# Residue replacements in a minibinder against a TfoX N-terminal domain-containing protein

The target is a TfoX N-terminal domain-containing protein from Comamonadaceae.

Target sequence: MSEASSQFVDFIVDRLSAIPRIARTRFFGGTGLSADATQFAMIMGSTVYFVVDKDTRPKYEELGSKCFAYDTKARRVQVRKYFEVPIEIIEDHEALAALARESVLVAQSLKKKPAGKRA

Starting binder sequence: QPLSFPEALEVLVEKMMKELAELSANDEIAEKAFDLYAEVSVNAKSVEEAKKTVEKNIKELKELRQ

Predicted structure:
């Protein structure tokens, strides 16, 4: 990991102070961020993604955010569980804290639901 | 020199990425693979544990590809 990448991860984690005891892992060529052993965010390059569900995704789309996507030999894959956090939100401490708390709750809720009941 | 645990996990993750690309037949399978990947990254306590979990995950995803 380059020194610049490490500095960016440090910056984002510091700004996420509303979430206690954030753990970092290497994840899919970037950094996963977890609370209580549940990943609620990831950082790929200089882009931060938070976990969404069907109820929270529309507000990200209204902000112009796109889901995480990557290319394979066969096709472009979209991961609709993870949406970009816009720079405007990252620069707004209160807005960032609110979305981060929501992301943690969504991630925990998705993990705890019985199979087949996601609504 | 032997790899550190984070380095060894990263090598394993790269191998899993190659197999994931073949297994990601649709976005739903890709999302499940992404979740299983995160679980390995967050919860593995040794390289051997991670290897077993990765092998199990790949087998499960192959079964879903029908």
């Amino acid at each position: 990991m380059s020194e610049a990448s490490s500095q960016f991860v440090d910056f984002i984690v510091d700004r996420l102070s509303a979430i206690p005891r954030i753990a970092r892992t290497r994840f899919f060529g970037g950094t996963g961020l977890s609370a209580d052993a549940t990943q609620f965010a990831m950082i790929m390059g200089s882009t931060v993604y938070f976990v969404v569900d069907k109820d929270t995704r529309p507000k990200y789309e209204e902000l112009g955010s796109k889901c995480f996507a990557y290319d394979t030999k066969a096709r472009r894959v979209q991961v609709r569980k993870y949406f970009e956090v816009p720079i405007e939100i990252i620069e707004d401490h209160e807005a960032l804290a609110a979305l981060a708390r929501e992301s943690v709750l969504v991630a925990q809720s998705l993990k705890k639901k019985p199979a087949g009941k996601r609504a | 020199q032997p790899l550190s645990f984070p380095e060894a996990l990263e090598v394993l993750v790269e191998k899993m990425m190659k197999e994931l690309a073949e297994l990601s037949a649709n976005d739903e399978i890709a999302e499940k693979a992404f979740d299983l990947y995160a679980e390995v990254s967050v919860n593995a306590k040794s390289v051997e544990e991670a290897k077993k979990t990765v092998e199990k995950n790949i087998k499960e995803l192959k079964e879903l590809r029908q």

All structures and outcomes described here are computational predictions, and none has been tested experimentally.

## 1. Pro6Glu, Leu20Ala, Phe34Val and Ala38Leu

The first mutant introduces Pro6Glu, Leu20Ala, Phe34Val and Ala38Leu into the starting binder, and the predicted effect is strongly negative. Originally, Phe34 on binder helix 2 sits among target Phe27, Phe28, Met42, Phe68, Val79 and Tyr82, while Ala38 lies against target Phe27 and Gln39. Pro6 and Leu20, on helix 1, make little or no target contact. The mutant cannot be placed reliably, perhaps because valine underfills the hydrophobic patch or leucine crowds its edge. The starting design is kept.

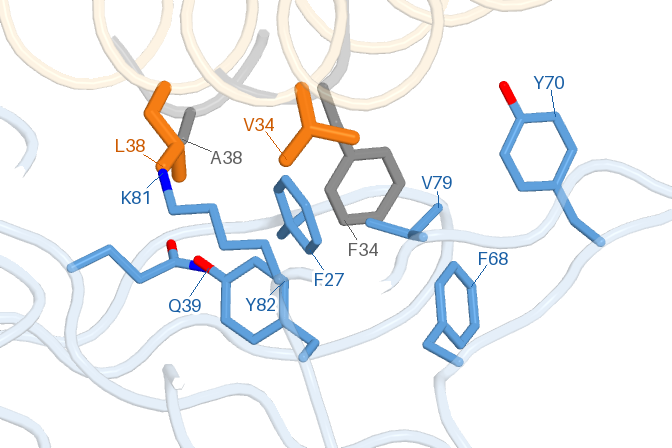
Phe34Val and Ala38Leu near target Phe27, Gln39, Phe68 and Tyr82, with old side chains in gray, new ones in orange and target residues in blue. Here and below, any dashes link polar atoms that lie close in one sampled model; some don't hold up in repeat predictions, and the text doesn't count them.

## 2. Ala21Ile, Ala30Val and Glu31Asp

Together, Ala21Ile, Ala30Val and Glu31Asp have a positive predicted effect. On helix 1, position 21 trades contact with target Thr72 for target Val77. On helix 2, Val30 rests against target Val77 and Val79, where alanine only grazed the surface. Asp31 keeps the contact with target Lys81, adds target Arg80 and hydrogen-bonds to the backbone of both.

Elsewhere, binder Asp27 switches its salt bridge from target Arg75 to Arg80, and binder Glu39 pairs with target Lys111, although hydrogen bonds to target Arg75 and Gln78 are lost. Fuller hydrophobic packing and a better-placed carboxylate may both contribute. This mutant becomes the best design so far.

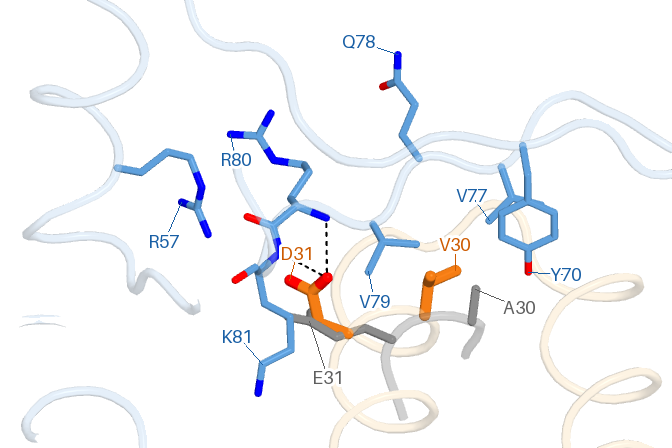
Glu31Asp and Ala30Val beside target Val77, Val79, Arg80 and Lys81.

## 3. Met17Phe, Lys18Met and Ser24Val

For Met17Phe, Lys18Met and Ser24Val, the predicted effect is negative. Met17 on helix 1 leans on target Phe28, a contact that phenylalanine fails to keep. Position 18 has no lasting contact either way, and Val24 in the binder loop gains a backbone hydrogen bond to target Arg75. Flexible methionine may fit here better than a rigid ring. The replacements are discarded.

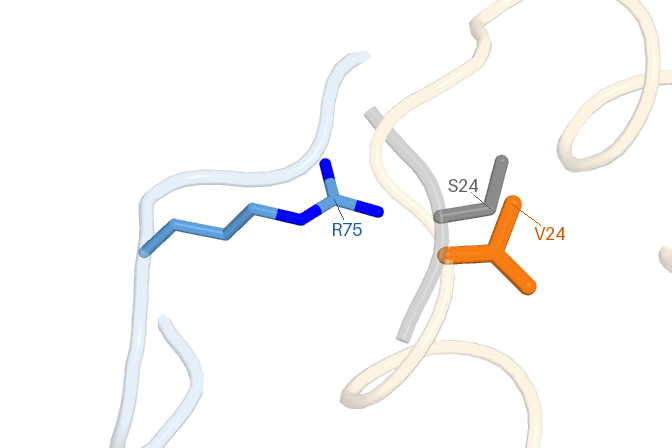
Ser24Val next to target Arg75.

## 4. Ser24Glu and Asn43Tyr

Combining Ser24Glu with Asn43Tyr gives a strongly negative predicted effect. Asn43 on helix 2 hydrogen-bonds to the backbone of target Ala37, whereas tyrosine merely rests against that residue. Binder Glu39 and Val42 lose target Lys111 and Ser34, respectively, suggesting that the bulky ring unsettles this end of the helix. Position 24 also loses its faint contact with target Arg75. Neither replacement is kept.

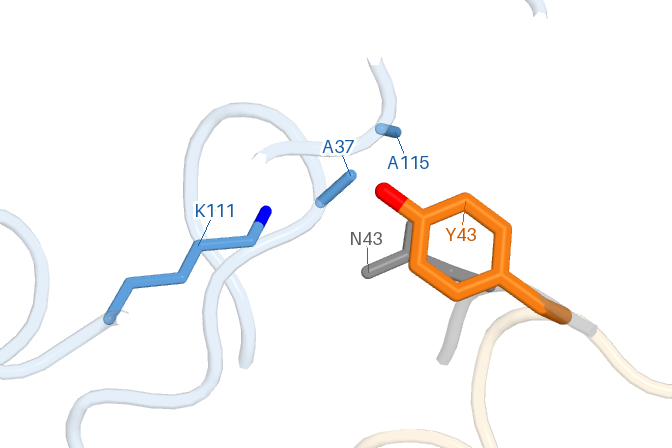
Asn43Tyr with target Ala37, Lys111 and Ala115.

## 5. Pro2Asn, Asp27Glu and Asp31Glu

The predicted effect of Pro2Asn, Asp27Glu and Asp31Glu is negative. Position 2 does not engage the target, and Glu27 preserves the salt bridge with target Arg80. Glu31 still touches target Lys81 but gives up the hydrogen bonds to the Arg80 and Lys81 backbone, while binder Val30 loses target Val79. The extra methylene at position 31 probably misplaces the carboxylate. The best design so far remains mutant 2.

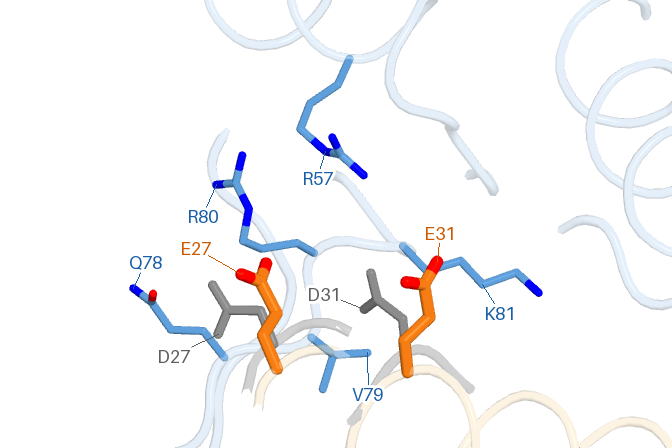
Asp31Glu and Asp27Glu alongside target Gln78, Val79, Arg80 and Lys81.

## 6. Asp27Glu and Glu39Asp

With Asp27Glu and Glu39Asp, the predicted effect is essentially neutral. Both helix 2 positions keep their salt bridges, to target Arg80 and Lys111 respectively, so charge seems to matter more here than length. This also points to Asp31Glu as the likelier liability in mutant 5. The replacements are not carried forward.

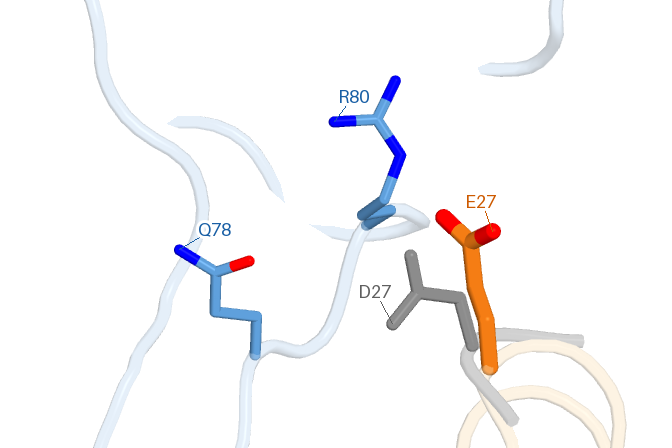
Asp27Glu near target Gln78 and Arg80.

## 7. Asp31Met and Tyr37Arg

Asp31Met and Tyr37Arg produce a large negative predicted effect. Before replacement, Asp31 hydrogen-bonds to the target backbone at Arg80 and Lys81, while Tyr37 on helix 2 lies against target Phe27 and Phe28 and hydrogen-bonds to the latter's backbone. The mutant has no dependable binding mode and is dropped. Plausibly, methionine cannot stand in for the carboxylate, and charged arginine suits the aromatic surface poorly.

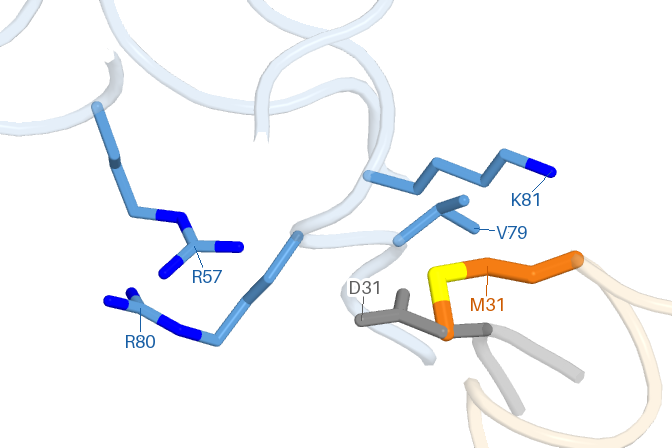
Asp31Met with target Arg57, Val79, Arg80 and Lys81.

## 8. Ile21Ala, Glu22Leu, Asp31Glu and Ala38Met

This mutant carries Ile21Ala, Glu22Leu, Asp31Glu and Ala38Met, and its predicted effect is strongly negative. Positions 21, 22 and 31 lose target Val77, Thr72 and Arg80, respectively, and Met38 meets target Tyr82 in place of Gln39. The binder shifts, gaining helix 1 contacts but separating its Phe34 from target Phe27 and Phe28 and breaking the salt bridge between its Glu10 and target Arg26. Extra bulk at position 38, also present in mutant 1, may help displace it. The mutant is set aside.

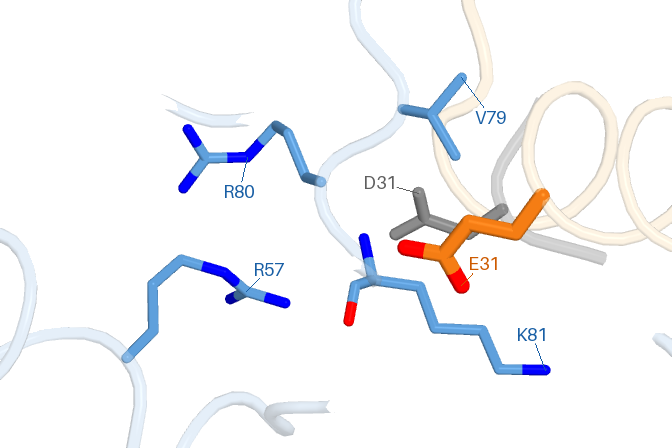
Asp31Glu beside target Arg57, Val79, Arg80 and Lys81.

## 9. Glu10Asp and Asn57Tyr

Pairing Glu10Asp with Asn57Tyr has a negative predicted effect. Glu10 on helix 1 forms a salt bridge with target Arg26. Aspartate still touches that arginine and hydrogen-bonds to the backbone of target Phe28, but the salt bridge is gone. Since position 57 on helix 3 has no lasting target contact, the shorter reach of Asp10 is the more likely cause. Mutant 2 is retained.

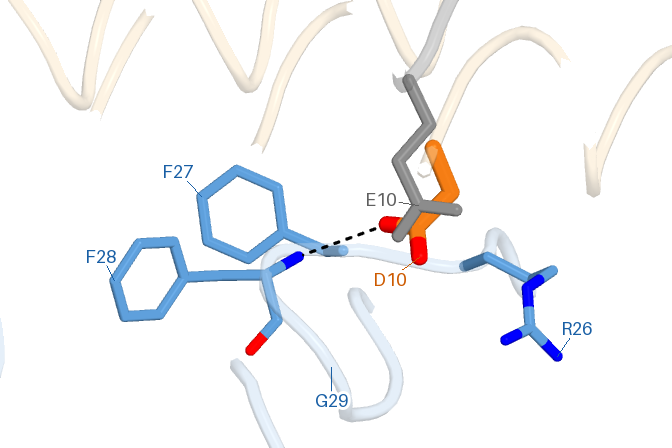
Glu10Asp near target Arg26, Phe27, Phe28 and Gly29.

## 10. Ala25Glu and Phe34Ile

For Ala25Glu and Phe34Ile, the predicted effect is negative. Loop position 25 only brushes target Arg75 in either form. Ile34 keeps target Phe28, Val79 and Tyr82 but no longer reaches Phe27, Phe68 or Tyr70, and binder Asp27, Val30 and Asp31 also lose contacts. A smaller aliphatic side chain apparently cannot span this patch as the ring does. Neither replacement is adopted.

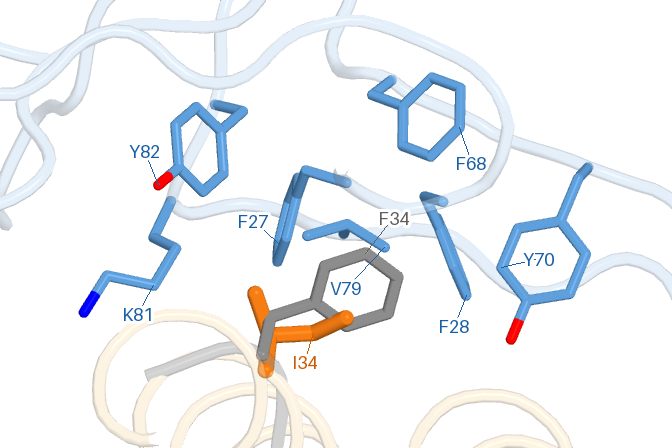
Phe34Ile among target Phe27, Phe28, Phe68, Tyr70, Val79 and Tyr82.

## 11. Pro6Gln, Asp31Gln and Asp35Gln

Introducing Pro6Gln, Asp31Gln and Asp35Gln has a strongly negative predicted effect. In the best design so far, Pro6 touches target Arg26, and both helix 2 aspartates engage target Lys81, Asp35 through a salt bridge. The mutant's placement is too uncertain to assign contacts, but removing negative charge opposite a basic loop is a plausible cause. The mutant is discarded.

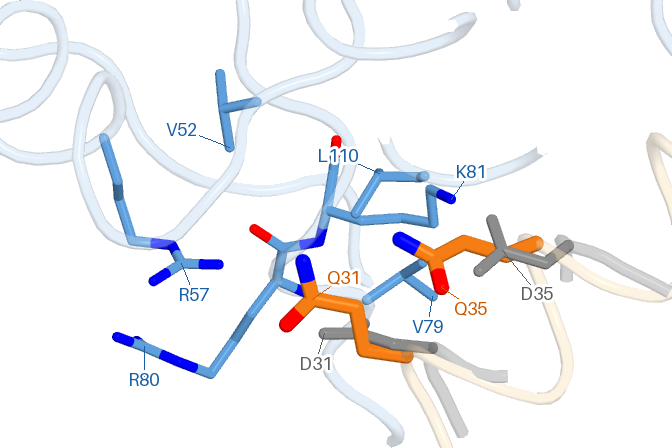
Asp31Gln and Asp35Gln, superimposed on the earlier design's pose, near target Arg57, Arg80 and Lys81.

## 12. Glu10Asp, Ile21Met, Asp27Ser and Glu39Ala

The predicted effect of Glu10Asp, Ile21Met, Asp27Ser and Glu39Ala is strongly negative. Positions 10, 27 and 39 lose their salt bridges to target Arg26, Arg80 and Lys111, respectively, and binder Val42 and Asn43 lose interactions with target Ser34 and Ala37. Met21 keeps target Val77 and adds target Tyr70 and a backbone hydrogen bond to Arg75, but the lost charge pairs probably outweigh these gains. None of the replacements is kept.

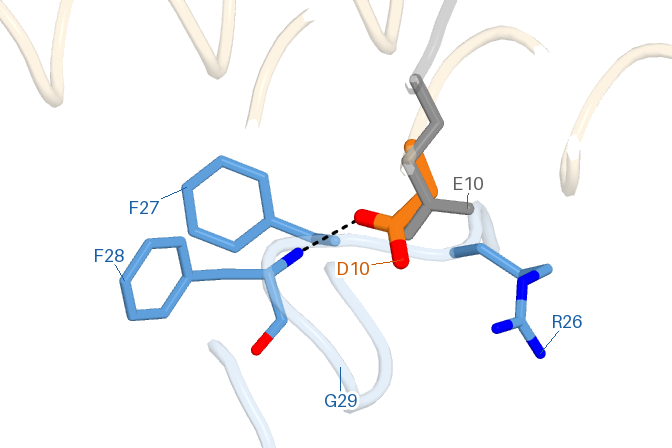
Glu10Asp with target Arg26 through Gly29.

## 13. Phe34Ile, Asp35Trp, Ser41Leu and Val42Met

Phe34Ile, Asp35Trp, Ser41Leu and Val42Met, all on helix 2, have a large negative predicted effect. Beforehand, Phe34 fills the aromatic patch, Asp35 pairs with target Lys81, Ser41 skims target Thr25 through Phe27, and Val42 meets target Ser34 and Ala37. No reliable complex emerges afterward, so the lost phenyl ring, lost charge and added bulk all remain possible causes. Mutant 2 stays the best design so far.

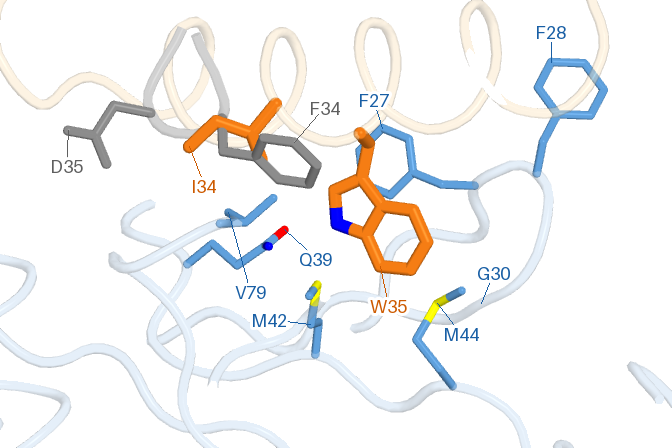
Phe34Ile and Asp35Trp near target Phe27, Phe28, Gln39, Met42 and Val79.

## 14. Asp27Trp, Val30Trp and Asn43Ile

With Asp27Trp, Val30Trp and Asn43Ile, the predicted effect is strongly negative. The original residues supply, in order, a salt bridge to target Arg80, packing against target Val77 and Val79, and a hydrogen bond to the target Ala37 backbone. The mutant cannot be positioned with confidence and is dropped. The tryptophans may be too large, and an isoleucine side chain cannot hydrogen-bond.

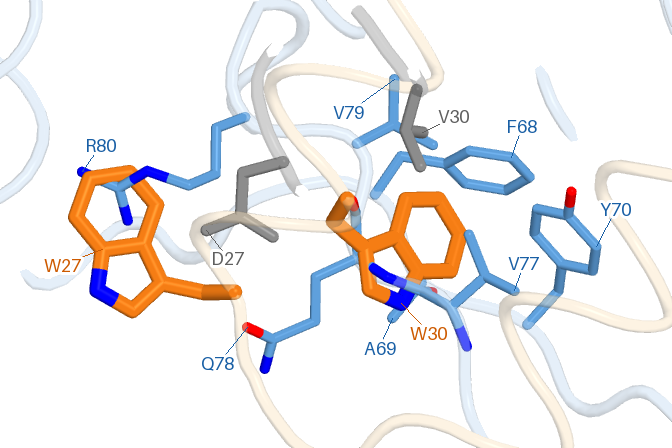
Val30Trp and Asp27Trp, overlaid on the earlier design's pose, beside target Tyr70, Val77, Val79 and Arg80.

## 15. Glu22Asp and Val40Ile

Combining Glu22Asp with Val40Ile gives a positive predicted effect. On helix 1, position 22 exchanges packing against target Thr72 for a glancing contact with target Arg75, and the backbone of binder Ala25 gains a hydrogen bond to that arginine. Position 40 on helix 2 has no persistent target contact before or after. The binder loop may settle more favorably, although the contacts do not clearly explain the gain. This mutant becomes the best design so far.

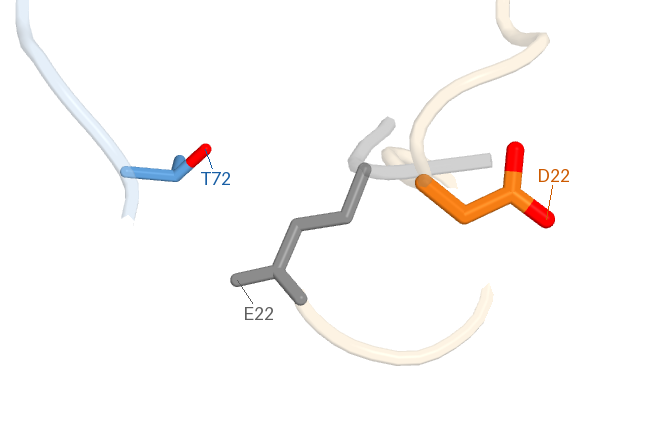
Glu22Asp next to target Thr72.

## 16. Val13Leu, Glu14Asn, Ala25Ser and Arg65Ala

Added to mutant 15, Val13Leu, Glu14Asn, Ala25Ser and Arg65Ala have a positive predicted effect. Ser25 lies against target Arg75 instead of hydrogen-bonding to it, while the backbones of binder Ile21 and Ser24 gain hydrogen bonds to that residue. Asn14 on helix 1 now grazes target Phe28, and positions 13 and 65 remain without lasting contacts. Closer engagement of target Arg75 may account for the improvement, but no replacement is tested alone. All four are kept.

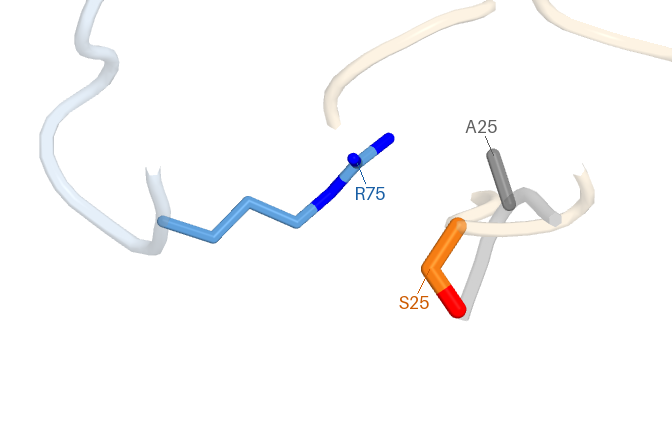
Ala25Ser beside target Arg75.

## The resulting design and what the target favors

Mutant 16 is the best design overall, with a confidently modelled interface and a strongly positive predicted effect relative to the start. It carries Val13Leu, Glu14Asn, Ala21Ile, Glu22Asp, Ala25Ser, Ala30Val, Glu31Asp, Val40Ile and Arg65Ala.

Final binder sequence: QPLSFPEALEVLLNKMMKELIDLSSNDEIVDKAFDLYAEISVNAKSVEEAKKTVEKNIKELKELAQ

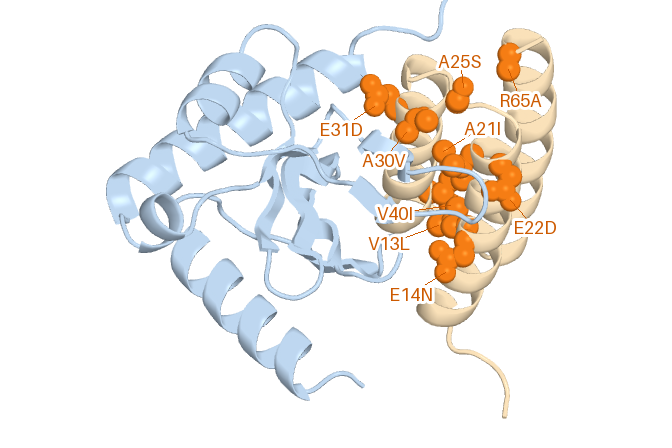
The final complex, with the target in pale blue, the binder in pale orange and side chains that differ from the start as orange spheres.

Because every mutant combines replacements, preferences at single positions are inferences. At the center, the predictions favor aromatic binder residues: Phe34 against target Phe27, Phe28, Phe68, Tyr70 and Val79, and Tyr37 against target Phe27 and Phe28. Around these they favor a small Ala38, a flexible Met17 and medium-sized hydrophobic residues, Ile21 and Val30, against target Val77.

At the rim, the predictions favor acids facing the target's basic residues: binder Glu10 opposite target Arg26, Asp27 opposite target Arg80, Asp31 and Asp35 opposite target Lys81, and Glu39 opposite target Lys111. Either acid appears acceptable at positions 27 and 39, whereas glutamate is preferred at 10 and aspartate at 31, although Asp31's earlier hydrogen bonds are not evident in the final model. The binder backbone at positions 21 and 24 hydrogen-bonds to target Arg75, and the small polar Ser41 and Asn43 bond to the target backbone at Arg26 and Ala37.

The predictions disfavor designs that shrink Phe34 to an aliphatic residue, replace Tyr37 with arginine, neutralize the interface acids, or place bulky side chains at binder positions 27, 30, 38 and 41 to 43.